# Nanobody mutants against a Cupin 2 conserved barrel domain-containing protein

Target sequence: MVQITRIYSTDDGESHFDELTEECVESRNYADYSRAIDVYGLSFRETGSQANGEPDLGAWHVAPRRQYVLFMRGKTEIEVSDGEKRILTSGDVLLVEDTFGRGHRNRRLSRAPQLWAFVRSNAEKGIDEVIRRV

Starting nanobody, numbered sequentially along the chain: QVQLQESGGGLVQAGGSLRLSCAASGSTSNVNMTGWYRQAPGKEREFVAAIFRDIGTKYRDSVKGRFTISRDNAKNTVYLQMNSLKPEDTAVYYCAAVAEIGNQGVMYWGQGTQVTVSS

Co-folded model of the target and the binder:
Amino acid sequence: MVQITRIYSTDDGESHFDELTEECVESRNYADYSRAIDVYGLSFRETGSQANGEPDLGAWHVAPRRQYVLFMRGKTEIEVSDGEKRILTSGDVLLVEDTFGRGHRNRRLSRAPQLWAFVRSNAEKGIDEVIRRV
Amino acid sequence: QVQLQESGGGLVQAGGSLRLSCAASGSTSNVNMTGWYRQAPGKEREFVAAIFRDIGTKYRDSVKGRFTISRDNAKNTVYLQMNSLKPEDTAVYYCAAVAEIGNQGVMYWGQGTQVTVSS
Repeated sequence: MVQITRIYSTDDGESHFDELTEECVESRNYADYSRAIDVYGLSFRETGSQANGEPDLGAWHVAPRRQYVLFMRGKTEIEVSDGEKRILTSGDVLLVEDTFGRGHRNRRLSRAPQLWAFVRSNAEKGIDEVIRRV
Repeated sequence: QVQLQESGGGLVQAGGSLRLSCAASGSTSNVNMTGWYRQAPGKEREFVAAIFRDIGTKYRDSVKGRFTISRDNAKNTVYLQMNSLKPEDTAVYYCAAVAEIGNQGVMYWGQGTQVTVSS
């Protein structure tokens, strides 16, 4: 199983965390495999070392689209509008779906360079369409 | 960089209709969502409806079936058709757009247009 942290917006525009599980669909050779997820873009963002006096807290923003964030280097605290905070670091997977509303903000927790990968995914091809039907 | 101008607000009786317009100008090529929020006196601003570049539309549950969001790309304008209006729909309605800047969705806001629904 792969645990994914998700940020999503409710109809009132507030943002929240929850957990998604990518279930194992194949086990072989002592490894478990999730389903294949259709994606349409991959980009990387490297952020240099934080300078002395540079603020660690970013502005409130929304997700620009539905996308996975793969945390490769660095440590960040993310706050959602309901007040919940979570720390994400190397090896964590985040799905951002808060494409409207109050969004979230990030606090940088490590001064060393950061590396994130962004993986774009359509809601129509993902869990959101199935959930809405039920 | 994105400027939004709302129009079409006004006074209407319960059960009536209004159509709001949001004209966008400036750098709009990176806009992924345009939508409507509203704020009644003494309340926090709340989501109403959105239209996304790629995945369709979204509505607050309390307006589903009564409100319809649509887009005219030639005019760079988004509309909110509000039917079966109720006194609780009374609010300032704000157009909002989300543009992608540096892998963040940055929100731009219009100045708002008043909608008043009398009983």

All structures and binding outcomes here are computed predictions, and none has been measured.

## Asn32 to Val, Asn103 to Val, Gly105 to Leu, Met107 to Leu

Q: Binder Asn32 and Gly105 hydrogen-bond to the target backbone at Pro64 and Val62, respectively. Asn103 rests against target Phe118, and Met107 grazes target Val62 and Gly101. What happens when all four become branched and hydrophobic?

A: Predicted binding is greatly reduced. No reliable complex emerges, so the loss cannot be traced to one mutation.

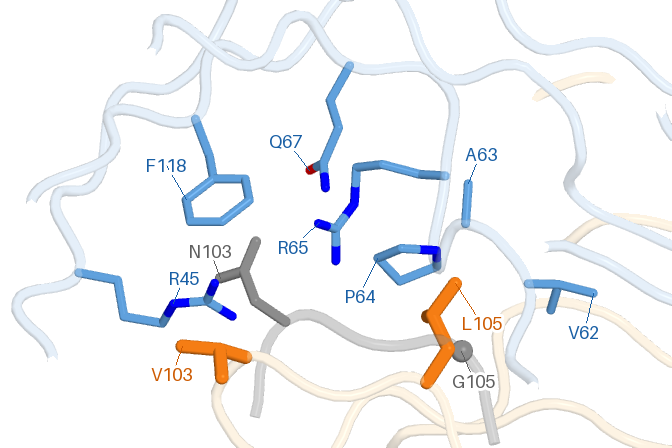
Gly105 to Leu and Asn103 to Val overlaid on the earlier pose, with old side chains gray, new ones orange and target residues, including Val62 and Phe118, blue. Only one of the repeated predictions is pictured each time, with dashes for its possible hydrogen bonds; the description keeps to bonds found in a majority of the models.

## Asn103 to Leu

Q: Asn103, in the binder's CDR3 loop, touches target Phe118. Does leucine suit this aromatic neighbor better?

A: Predicted binding is essentially unchanged, and the start remains the running best. Leucine touches target Ser43 and Phe118, and its backbone hydrogen-bonds to target Gln67, apparently for no net benefit.

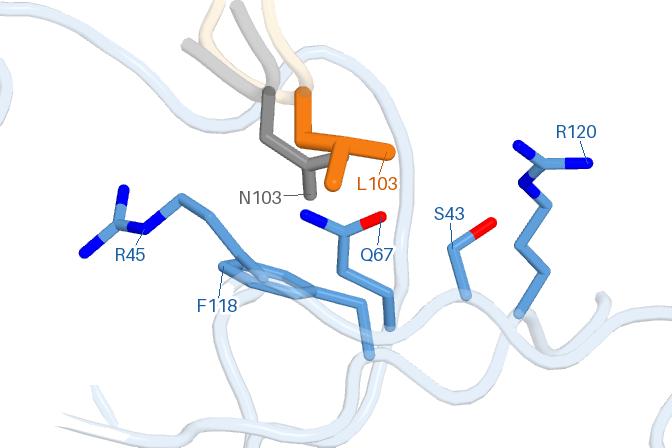
Asn103 to Leu beside target Ser43, Gln67 and Phe118.

## Gly105 to Met

Q: Gly105 in CDR3 pairs backbone to backbone with target Val62. What does adding a side chain do?

A: Computed binding drops sharply, leaving no dependable pose. The close backbone approach probably leaves no room for methionine.

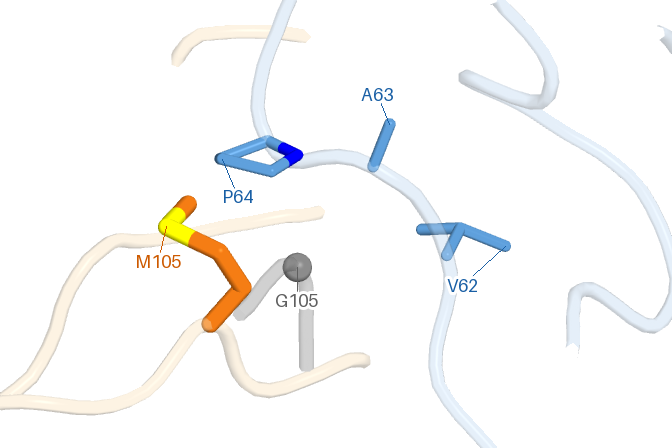
Gly105 to Met overlaid on the earlier pose near target Val62 and Pro64.

## Lys58 to Tyr

Q: Lys58 in CDR2 lies against target Phe100. How does an aromatic replacement fare?

A: This mutant is predicted to bind more weakly. Tyrosine still touches Phe100, so the contacts do not explain the loss.

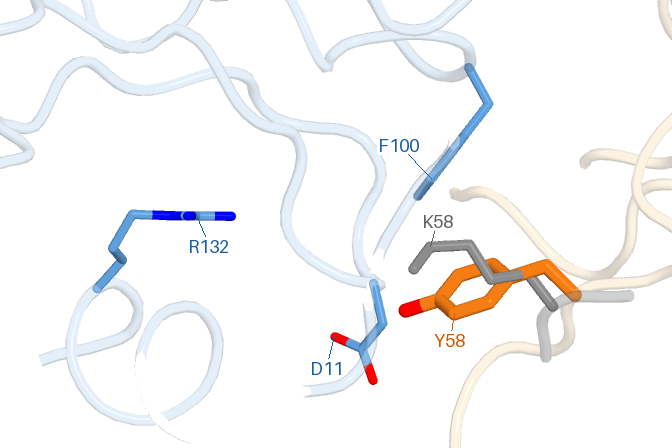
Lys58 to Tyr near target Asp11 and Phe100.

## Asp54 to Tyr, Lys58 to Glu, Glu100 to Gln, Asn103 to Ile

Q: Binder Asp54 grazes target Tyr40, Lys58 meets target Phe100, and Asn103 meets target Phe118. Binder Glu100 touches target Pro64 and salt-bridges to Arg65. What follows from replacing all four?

A: Predicted binding falls steeply, and the pose is uncertain. Neutralizing the salt-bridging glutamate may contribute, but that mutation is not isolated.

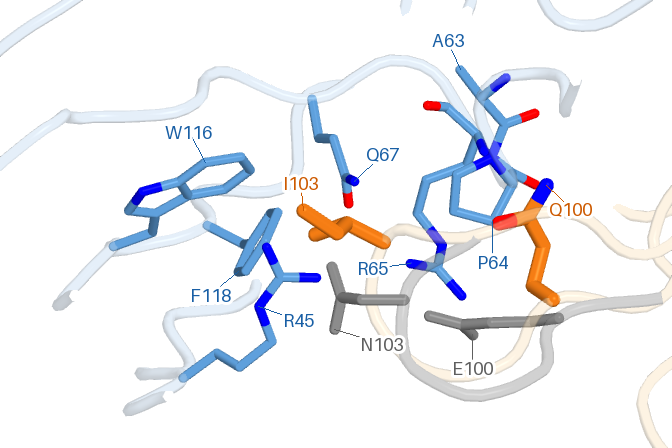
Asn103 to Ile and Glu100 to Gln overlaid on the earlier pose near target Arg65 and Phe118.

## Asn103 to Ile

Q: What does isoleucine alone do where binder Asn103 meets target Phe118?

A: Computed binding goes down. Isoleucine touches target Arg45 and Phe118, while binder Met33 loses contact with target Phe100. Since leucine is tolerated, branching close to the backbone may be the difficulty.

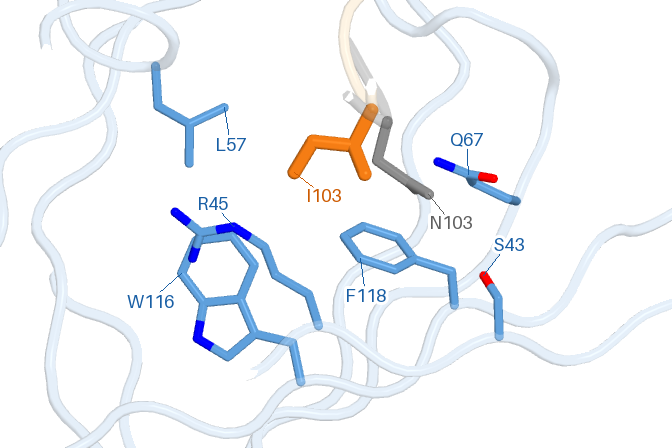
Asn103 to Ile beside target Arg45 and Phe118.

## Ile55 to Leu, Glu100 to Asn, Gln104 to Asn, Gly105 to Tyr

Q: Binder Ile55 skims target Asn122 and Ala123, while Glu100, Gln104 and Gly105 engage target Arg65, His61 and Val62, respectively. How does this combination fare?

A: It is predicted to bind far more weakly, without a trustworthy pose. Losing Gly105 is a plausible cause, given the methionine result.

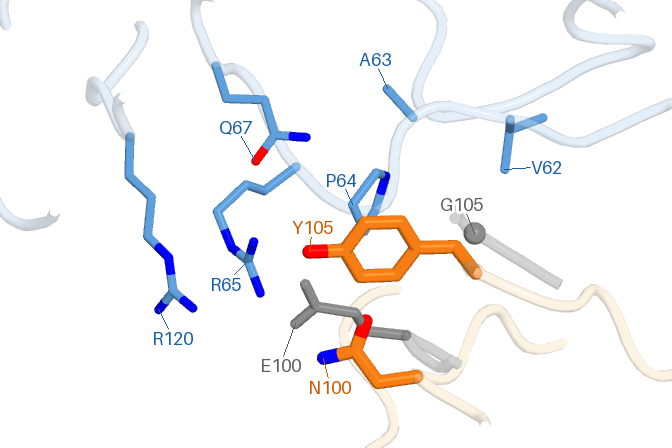
Gly105 to Tyr and Glu100 to Asn overlaid on the earlier pose near target Val62 and Arg65.

## Lys58 to Val, Glu100 to Gln, Asn103 to Phe, Gly105 to Tyr

Q: These binder residues contact target Phe100, Arg65, Phe118 and Val62, respectively. What comes of removing charges and adding rings?

A: Predicted binding is much reduced, and the binder cannot be placed reliably. Crowding at position 105 and loss of the salt bridge are both candidate causes.

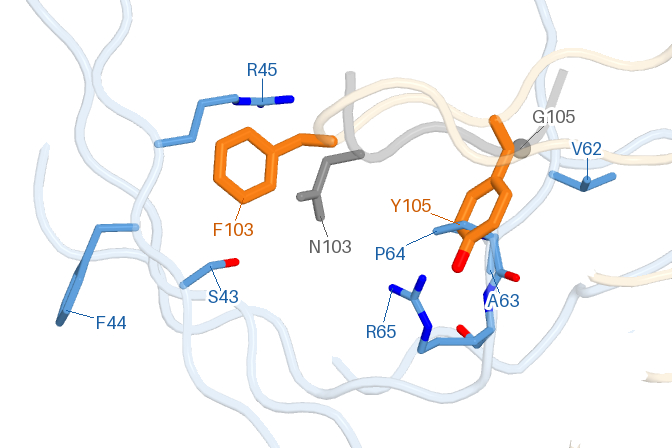
Gly105 to Tyr and Asn103 to Phe overlaid on the earlier pose near target Val62 and Phe118.

## Gln104 to Phe

Q: Gln104 in CDR3 leans on target His61. What does a ring do here?

A: Predicted binding is improved, making this mutant the running best. Phenylalanine keeps His61 and reaches target Arg45, Leu57, Trp116 and Phe118, probably filling a largely hydrophobic pocket. Binder Glu100 also gains a salt bridge to target Arg120, and Asn103 gains hydrogen bonds to target Ser43 and Gln67.

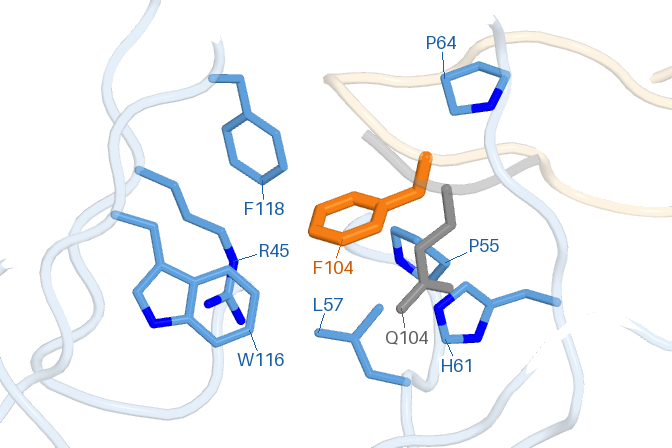
Gln104 to Phe among target Leu57, His61, Trp116 and Phe118.

## Met107 to Phe

Q: Met107 in CDR3 only brushes target Val62. How does phenylalanine compare?

A: Computed binding goes up greatly, and Phe107 joins Phe104 in the running best. It lies against target Trp60, His61 and Val62, while binder Ile101 gains contact with target Pro55. The broad, rigid ring likely covers this target loop better than flexible methionine.

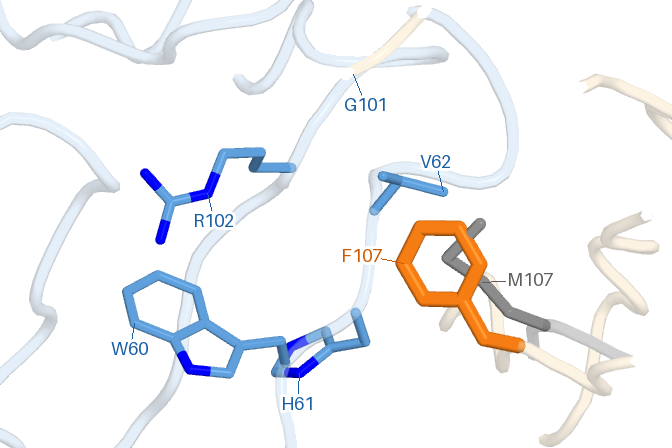
Met107 to Phe beside target Trp60, His61 and Val62.

## Asn32 to Leu, Met33 to Gln, Asn103 to Asp, Phe104 to Gln

Q: In CDR1, Asn32 hydrogen-bonds to target Pro64 and Met33 now grazes target Thr99. Binder Asn103 contacts target Ser43, Gln67 and Phe118, and Phe104 occupies its pocket. What happens when all four change?

A: This mutant is predicted to bind more tightly and becomes the running best. Leu32 rests on Pro64, Gln33 hydrogen-bonds to Thr99's backbone, and Asp103 salt-bridges to target Arg45 while keeping Phe118. Gln104 retains only target His61, and binder Phe52 and Ile101 lose packing. The new polar pairings may outweigh these losses, but no single mutation can be credited.

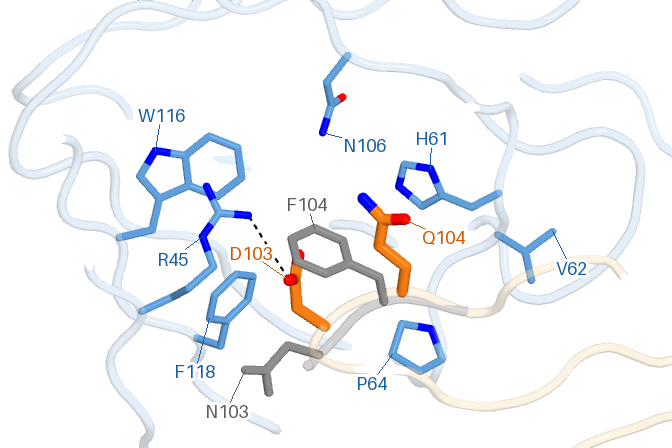
Phe104 to Gln and Asn103 to Asp near target Arg45, His61 and Phe118.

## Phe52 to Trp

Q: Phe52 in CDR2 now scarcely reaches target Thr99 and Phe100. Does a larger ring matter?

A: Computed binding stays about level, so Phe52 is kept. Tryptophan presses against both residues, and binder Lys58 and Asp61 gain contacts with target Asp11. Why this brings no gain is unclear.

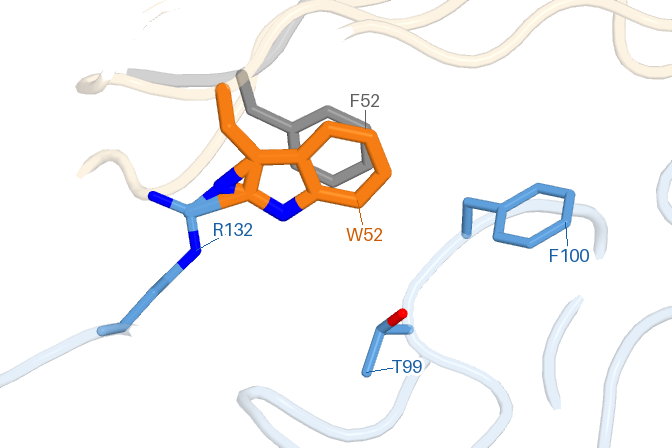
Phe52 to Trp beside target Thr99 and Phe100.

## Tyr59 to Asn

Q: Tyr59 in CDR2 lightly touches target Asp11. What does shrinking it do?

A: Predicted binding is about unchanged, and Tyr59 stays. Asparagine makes the same faint contact, suggesting a peripheral position.

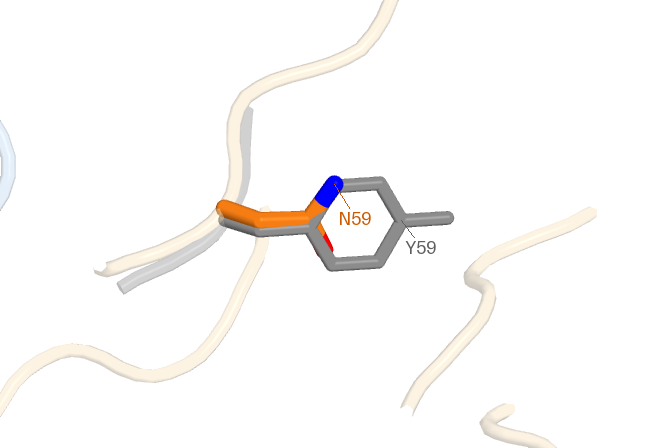
Tyr59 to Asn, with no target residue close enough to draw.

## Phe52 to Pro, Lys58 to Asp, Gln104 to Ile, Gly105 to Lys

Q: Binder Phe52 and Lys58 border target Phe100, while Gln104 and Gly105 meet target His61 and Val62. How do these replacements fare?

A: Computed binding goes far down, with no credible pose. Replacing Gly105 is again suspect, though the other mutations may contribute.

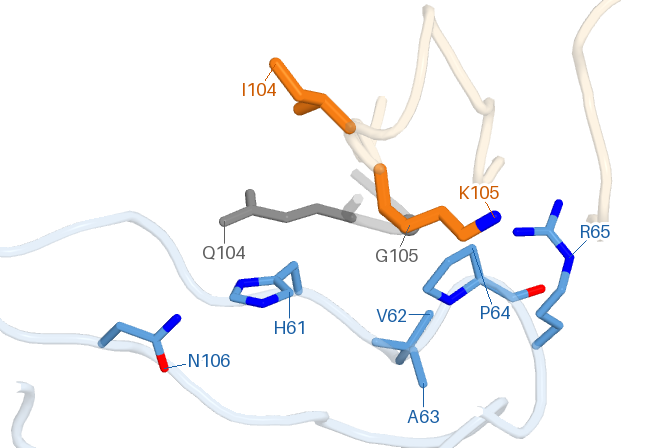
Gly105 to Lys and Gln104 to Ile overlaid on the earlier pose near target His61 and Val62.

## Leu32 to Ile, Gln33 to Leu, Lys58 to Tyr, Glu100 to Asp

Q: These binder residues engage target Pro64, Thr99, Phe100 and Arg65, respectively. What is the mutations' combined effect?

A: Predicted binding is reduced. Ile32, Tyr58 and Asp100 keep their partners, but leucine's side chain cannot hydrogen-bond to Thr99. Binder Asp103 also switches its salt bridge from target Arg45 to Arg65. Either change may matter, as may Tyr58, which is unfavorable alone in the starting design.

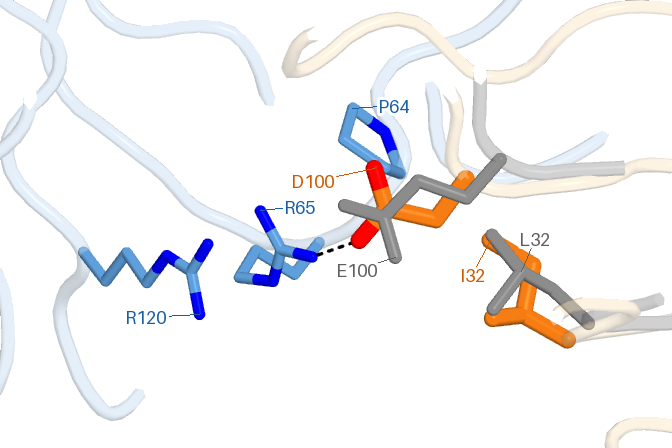
Glu100 to Asp and Leu32 to Ile near target Pro64 and Arg65.

## Gly105 to His

Q: Binder Gly105 still hydrogen-bonds to target Val62. What does histidine do in this background?

A: The mutant is predicted to bind far more weakly. Histidine touches target Pro64, but the backbone bond disappears. Binder Glu100, Asp103 and Gln104 lose their contacts with target Pro64, Arg45 and His61, respectively, suggesting that added bulk displaces CDR3.

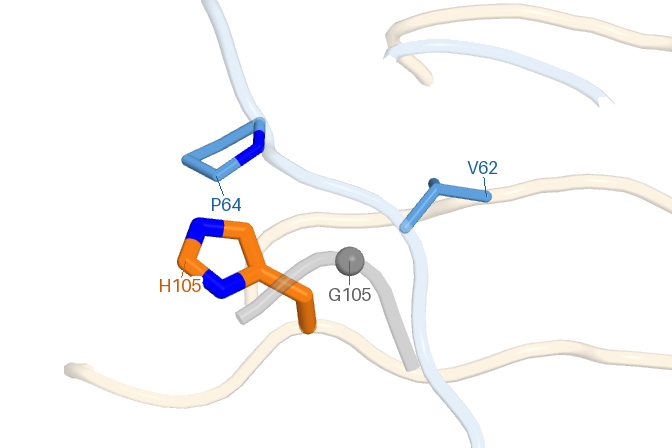
Gly105 to His beside target Val62 and Pro64.

## What the predictions favor

The best design overall carries Asn32 to Leu, Met33 to Gln, Asn103 to Asp and Met107 to Phe, and is predicted to bind far more tightly than the start.

Its sequence: QVQLQESGGGLVQAGGSLRLSCAASGSTSNVLQTGWYRQAPGKEREFVAAIFRDIGTKYRDSVKGRFTISRDNAKNTVYLQMNSLKPEDTAVYYCAAVAEIGDQGVFYWGQGTQVTVSS

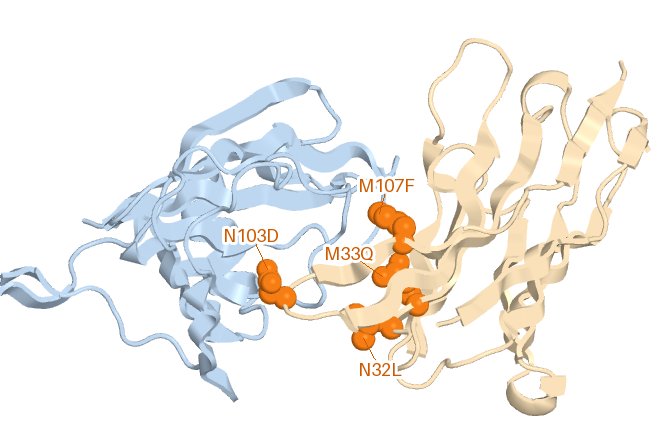
The final complex, with the target pale blue, the binder pale orange and side chains that differ from the start as orange spheres.

The predictions favor a CDR3 that hugs the target loop from Trp60 to Arg65. The clearest preferences are glycine at binder position 105, for backbone pairing, and an aromatic ring at 107. The best design also sets acidic Glu100 and Asp103 against target Arg45 or Arg65, hydrophobic Leu32 against target Pro64, and polar Gln33 against the backbone of target Thr99, although none of these choices is tested alone. Phenylalanine at binder position 104 improves predicted binding by itself, but is untested alongside Asp103.

Binder framework residues Tyr37 and Phe47, together with Lys58, hold the target loop around Phe100 and Gly101. The predictions disfavor every tested replacement of Gly105, as well as isoleucine at 103 and tyrosine at 58, and they offer little reward for a larger ring at 52.